# Fitting a minibinder to a nonpolar helix and polar loops

The site on this GerMN domain-containing protein from Paenibacillus posed a problem of mixed chemistry. A helix rich in alanine, leucine and isoleucine offered a largely nonpolar surface, while a neighboring region presented charged side chains and exposed loop backbone. A 77-residue, three-helix minibinder had to complement both. All structures here were predicted, and every effect on binding came from a computed interface score rather than a measurement.

Target sequence: MQQSWLKVTAAAAIAVLLAAGCGQKAPLSGEAPVTPPQNAAAPAPAAEPGPQGNTTTEPAKETPKPEPKTEEKQLTIKAYFSDAQLEKLVEKSVKVTYQADKDKYLAALNSLKKAPDAETITLFKGFTFKKAELKEGLLTVDLSMGEESRLGSGGEELLLQALQKTLFQFEEVGSIDVLLDGKPADSLMGHMELPHPIKRP

Starting binder: PSRKEILRILFPIFDYELREFERFLENSSEERRRRYRGFARRLQELKERMERAIAGEVSREEFREILIILQDFLLYL

Predicted starting complex, target first:
Amino acid sequence: MQQSWLKVTAAAAIAVLLAAGCGQKAPLSGEAPVTPPQNAAAPAPAAEPGPQGNTTTEPAKETPKPEPKTEEKQLTIKAYFSDAQLEKLVEKSVKVTYQADKDKYLAALNSLKKAPDAETITLFKGFTFKKAELKEGLLTVDLSMGEESRLGSGGEELLLQALQKTLFQFEEVGSIDVLLDGKPADSLMGHMELPHPIKRP
Amino acid sequence: PSRKEILRILFPIFDYELREFERFLENSSEERRRRYRGFARRLQELKERMERAIAGEVSREEFREILIILQDFLLYL
């Protein structure tokens, strides 16, 4: 608790120092290069018609999409979230829906993105799960993260545990390979090694 | 304050966090210690860079690089 204040204060002081330009390597050039260009004669009247997208009129009535198959599958799974202090995992039962059996892994991953109650938080804020495909016991997950996704070392560890516990509940999953934007990475957030693949413990 | 004075003020804050992290690893399983090994090495390298900068001369570029790395560790450690 007390050290959190010191490191937060230190991080803020560092931000001020970096914004003040303590490394004055940039020349002080008040001159921008002036102006560029160059087209001294730009004769182009851009005759660009504005498209009129007037549409007009209708409030779209929503045409309901026909359901080509009426059957959706439902499954209650165990999903893993953090407590409010990012100190431990909290298991929750959540219901997922999906179209075909092969889609259940992505559905399970997507269920991690929003905590089911106010007492837990998601570890996967800003994540996009692009694919989760099982082949011969190896589940390949392709994902991306947003700027808001970054966690500290304890949070990264909880995140990896949550991902593993959620996916390894499916007995056919023997290992998990996590790709970041289609490529293996040494770590998701810079704290823990990310094995390729993660083996079932 | 000079670059060295700033680093002298920041070093104990970093060193405390590093010692707490090292204690956490000492109490962890071998598998967990292995998974953190790359990160632990980078923390130790930052410590050594700060120690050299405090003891000797530090260029503006090295000072700025130390601050960028240190801020990241303090925010996300």

In the starting model, the binder's first and third helices lay against the target's nonpolar helix, around A10, A11, I14, L17 and L18. Its second helix met target E157 and the loop from G190 to P195, while the end of its third helix reached target R150 and S153. Each round made changes to the incumbent, the best design up to that point.

## The second and third helices and their partners

Round 1 tried R60→T/Y76→E, and the modelled interaction became far weaker. Binder R60 had rested against target Q24, while Y76 had packed against target R150 and formed backbone hydrogen bonds with S153 and H191. The variant could not be placed reliably, so its contacts were unknown. Glutamate might seem a natural partner for arginine, but it lacks tyrosine's broad packing surface. That loss was a possible cause, inseparable here from the change at position 60.

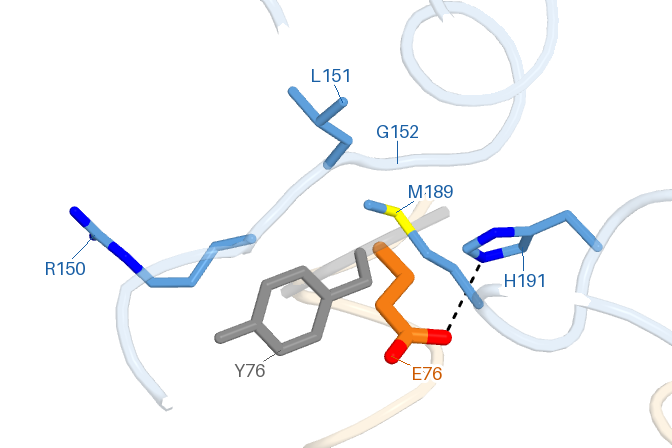
Y76→E, with the old side chain in gray, the new one in orange, and target R150, L151, G152, M189 and H191 in blue. Throughout, dashed lines are the polar contacts of just the one model drawn; the text counts only contacts that most of the models share.

Round 2 introduced F24→R/Y36→F, which the calculation favored. Binder F24, on the first helix, had only grazed target E157, and arginine there found no lasting contact. On the second helix, F36 kept the tyrosine's packing against target E157, H191 and M192 but gave up its hydrogen bonds to E157 and the S153 backbone. A buried hydroxyl must repay the cost of leaving water, and perhaps this one had not, although either change could have supplied the gain. Both were carried forward.

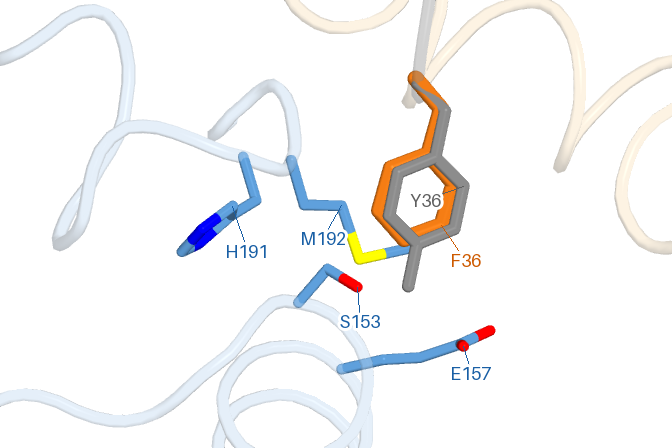
Y36→F beside target S153, E157, H191 and M192.

In round 3, L70→H/Y76→W proved inferior by the score. Binder L70 had packed against target I14, whereas histidine made no steady contact, and neighboring Q71 lost its packing on target A11. W76 preserved the tyrosine's contacts and also reached target L151. Any benefit from the larger ring may have been outweighed by poorer coverage of the nonpolar helix.

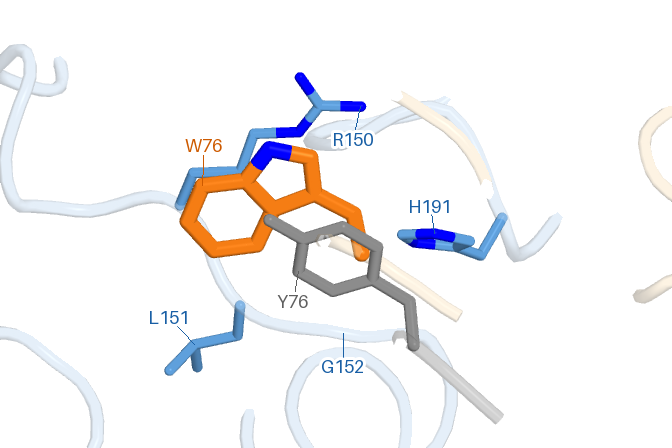
Y76→W with target R150, L151, G152 and H191.

Round 4 altered the binder's tip with Y76→M/L77→G, a pair expected to hurt binding. Methionine merely brushed target G152, losing the tyrosine's packing and backbone bonds. G77 replaced leucine's light contacts with a backbone hydrogen bond to target G154. Elsewhere, binder D72 gained a hydrogen bond to target H191, but R64 let go of target L18 and Q71 lost its bond to target A11. These more flexible residues may have seated the third helix less well.

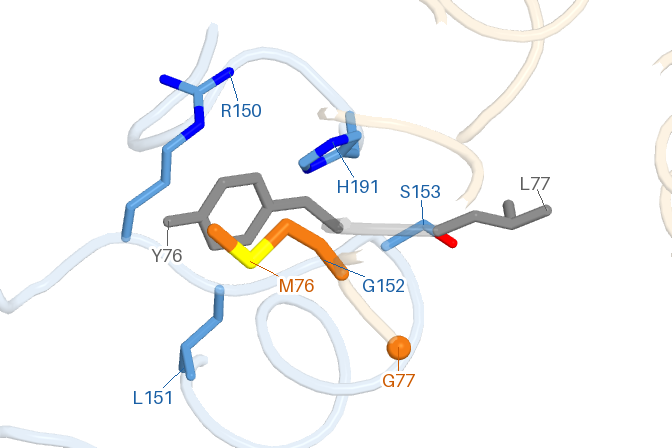
Y76→M/L77→G near target R150, L151, G152, S153 and H191.

Round 5 combined Q71→R/Y76→N and was strongly disfavored. Binder Q71 had hydrogen-bonded to the backbone of target A11 while packing against A11, I14 and A15. Arginine instead lay against target I14 and L18, with its positive charge near that of R150. N76 touched target G154 in place of the tyrosine's partners. Repulsion and the missing ring were both plausible costs, and a new salt bridge from binder R34 to target E193 did not rescue the design.

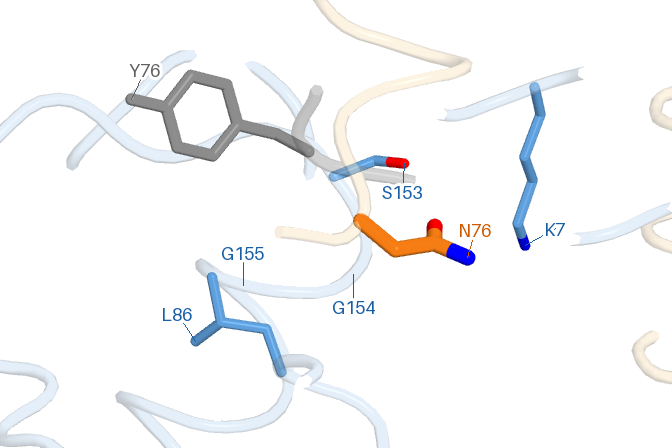
Y76→N, with the old binder laid onto the new pose, near target K7, L86, S153, G154 and G155.

With Q71→M/D72→E in round 6, the modelled interaction weakened. Binder E72 retained the salt bridge to target R150. M71 extended the glutamine's packing to target L18 but could not supply its hydrogen bond to the A11 backbone, and binder R64 lost its bond to the L18 backbone. New polar contacts appeared elsewhere, yet the result hinted that the glutamine's bond was worth more than extra nonpolar contact. The longer acid at position 72 could also have contributed.

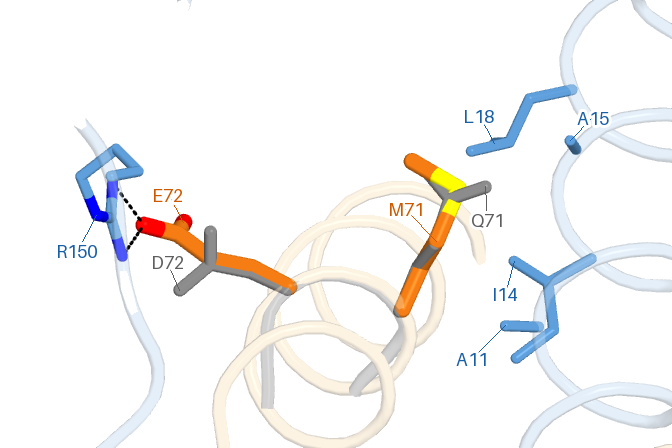
Q71→M/D72→E with target A11, I14, A15, L18 and R150.

## The C-terminus and the edges of the interface

Round 7 brought Q44→R/L77→M, and the variant was superior by the score. Binder position 44, on the second helix, had no stable target contact before or after. At the C-terminus, leucine had only skimmed target K7, G152 and S153, whereas M77 made a hydrogen bond to S153 through its backbone. Methionine may have let the chain end settle more suitably, though its effect was not isolated. Both changes joined the incumbent.

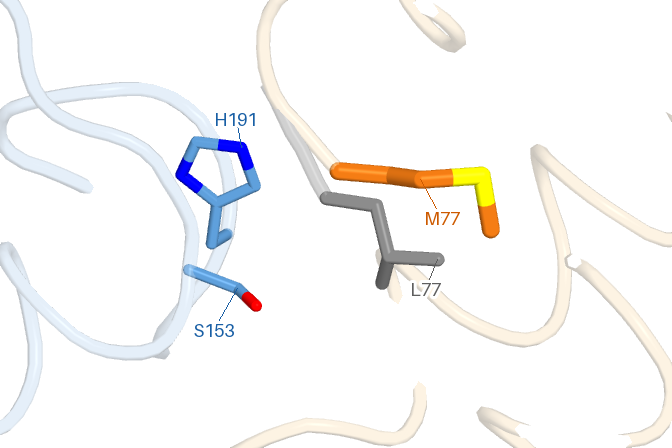
L77→M beside target S153 and H191.

Round 8 tested R64→P alone and left the score essentially level. Arginine on the binder's third helix had packed against target L18, which proline scarcely reached. Proline often disrupts helices, so this tolerance suggested that the model depended little on this side chain. The incumbent kept R64.

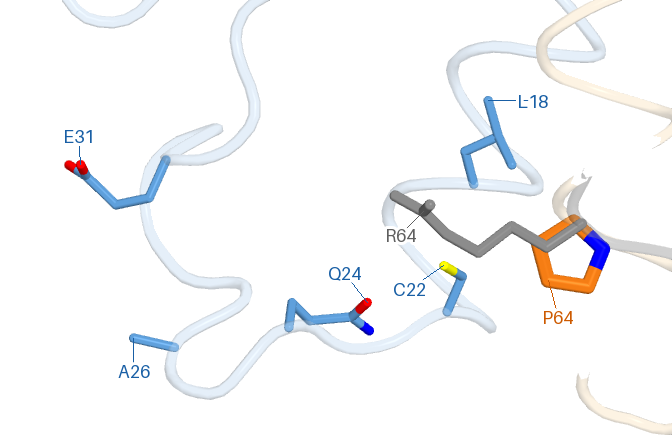
R64→P with target L18, C22, Q24, A26 and E31.

In round 9, F14→Y strengthened the modelled interaction. Neither ring at this position on the binder's first helix made steady contact with the target. Elsewhere, binder Y76 gained packing against target G152, and binder I13 lost it against target L6. The gain belonged to this single change, but the contacts did not clearly explain it. Y14 was carried forward.

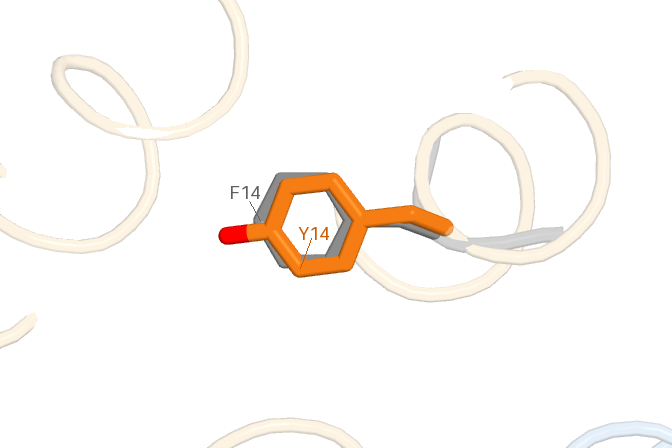
F14→Y, with no target residue close enough to be drawn.

## The target's helices and their charged residues

Round 10 made the single change L70→Q, which was expected to hurt binding greatly. Glutamine still packed against target I14, as leucine had, while binder R35 lost a hydrogen bond to the backbone of target E193. An amide pressed against isoleucine sheds water without gaining a polar partner there. Together with the earlier histidine variant, this suggested that binder position 70 needed nonpolar character as well as contact.

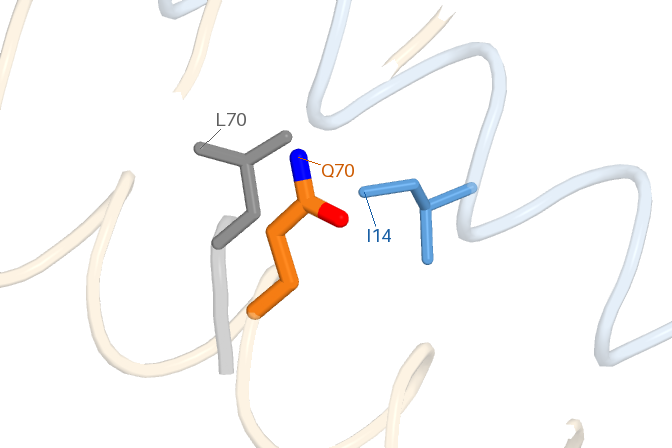
L70→Q next to target I14.

Round 11 shortened two arginines with R32→A/R64→S, and the result was far inferior by the score. Binder R32 had formed a salt bridge with target E157, and R64 had packed against target L18 and bonded to its backbone. No dependable arrangement emerged for the variant. Since position 64 had tolerated proline, the lost charge pair was the likelier cause, though serine was not tested alone.

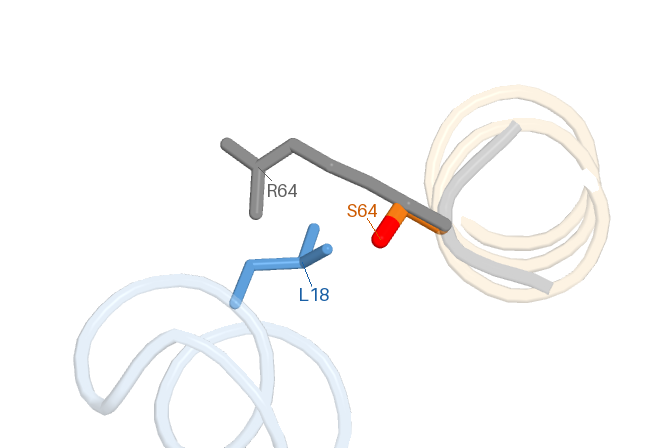
R64→S near target L18, with the variant laid onto the earlier design's pose.

For E17→K/R32→Y in round 12, the calculation was sharply unfavorable. Binder E17 had lain against target K7, so lysine put like charges together. Y32 packed against target E157 and Q161 but could not reproduce the salt bridge. Binder R35 also lost a bond to target E193, and R64 lost its hold on target L18. Both changes spoiled a match of opposite charges, which probably accounted for the decline.

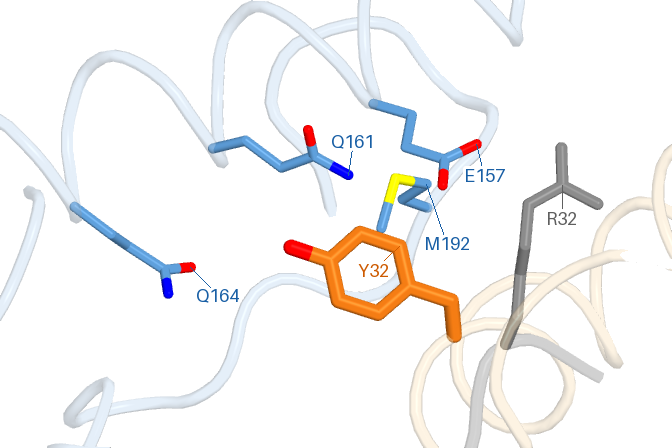
R32→Y among target E157, Q161, Q164 and M192.

Round 13 paired Y16→R/L74→F and gave a weaker modelled interaction. Binder Y16 had packed against target Q3, whereas arginine only brushed Q3 and L6. F74 turned leucine's glancing contacts with target K7, A10, A11 and I14 into fuller packing. However, binder I13 and L70 lost their packing on target A10 and I14, respectively, and Q71 lost its bond to target A11. The bulky ring may have displaced its neighbors, although losing Y16 could also have mattered.

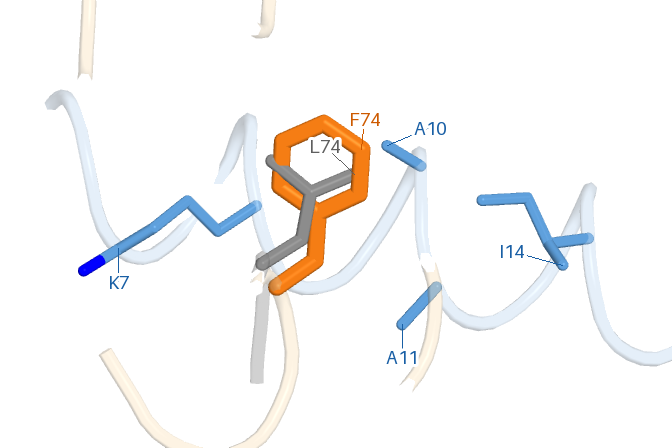
L74→F against target K7, A10, A11 and I14.

## The second helix and the loop around target H191

Round 14 tried F39→T/Q71→F, which the calculation heavily disfavored. Binder F39 had packed against target H191, and Q71 had fitted against target A11, I14 and A15. The new complex was too uncertain for its contacts to be read. Threonine offers less surface and suits helices poorly, while phenylalanine cannot make glutamine's side-chain hydrogen bond, so either change could have been responsible.

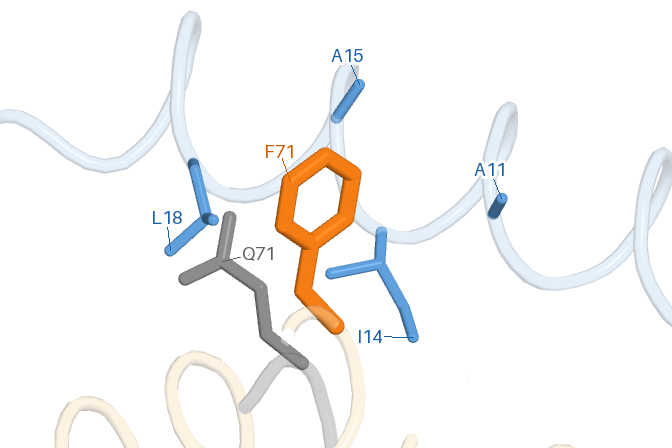
Q71→F with target A11, I14, A15 and L18.

In round 15, R32→H/R35→F made the modelled interaction much weaker. Binder R32 had paired with target E157, while R35 had lain along target M192, E193 and P195 and hydrogen-bonded to the E193 backbone. The prediction did not settle on a trustworthy placement. Histidine is shorter and mostly neutral, and phenylalanine's ring has no hydrogen-bond donor, so neither seemed likely to replace arginine's polar contacts.

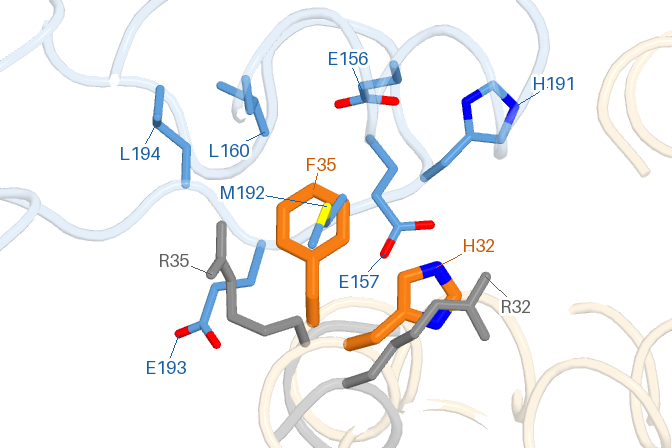
R32→H/R35→F near target E157, L160, H191, M192 and E193, with the variant laid onto the earlier design's pose.

Round 16 introduced F39→M/M77→V, and predicted binding fell steeply. Binder F39 had covered target H191, and the M77 backbone had bonded to target S153, but the variant's position on the target remained unresolved. Both variants lacking the ring at position 39 had fared badly, consistent with a useful aromatic contact, though each carried another change.

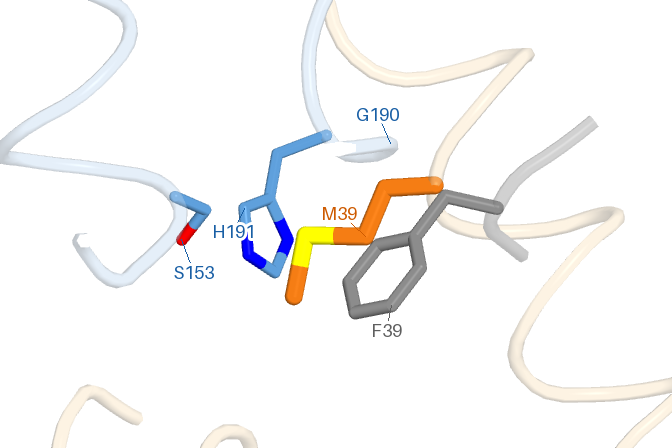
F39→M beside target S153, G190 and H191.

## The interface as a whole

The best design carried F14→Y/F24→R/Y36→F/Q44→R/L77→M. It was far superior to the start by the score, and its interface was predicted with confidence.

Final binder: PSRKEILRILFPIYDYELREFERRLENSSEERRRRFRGFARRLRELKERMERAIAGEVSREEFREILIILQDFLLYM

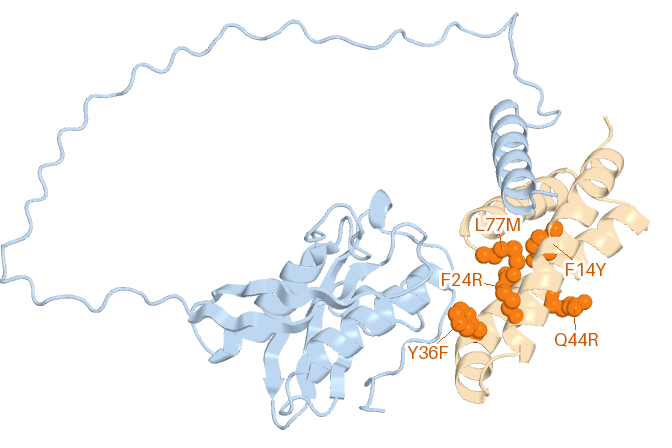
The whole final complex, with the target in pale blue, the binder in pale orange and the side chains that differ from the start as orange spheres.

Along the target's nonpolar helix, the predictions favored a binder face of aliphatic side chains: I6, L10, I13, L67, I68, L70 and L75. Of these, only L70 was tested alone, and a polar replacement was strongly disfavored. Glutamine at position 71 combined packing with a hydrogen bond to the target backbone, and no variant replacing it was preferred.

In the polar regions, the favored designs matched charges, placing binder R32 at target E157, D72 at target R150 and E17 near target K7. They kept binder R35 and R42 bonded to loop backbone, and aromatic rings at positions 36, 39 and 76, with no hydroxyl required at 36. They also carried M77, whose backbone reached target S153, and Y14, R24 and R44, which made no steady target contact.

The calculations argued against bringing like charges together, removing the arginines at binder positions 32 and 35 or the rings at 39 and 76, and adding bulk at the expense of neighboring contacts. Most of these preferences came from paired changes, so they were less certain for any one residue than for the overall pattern.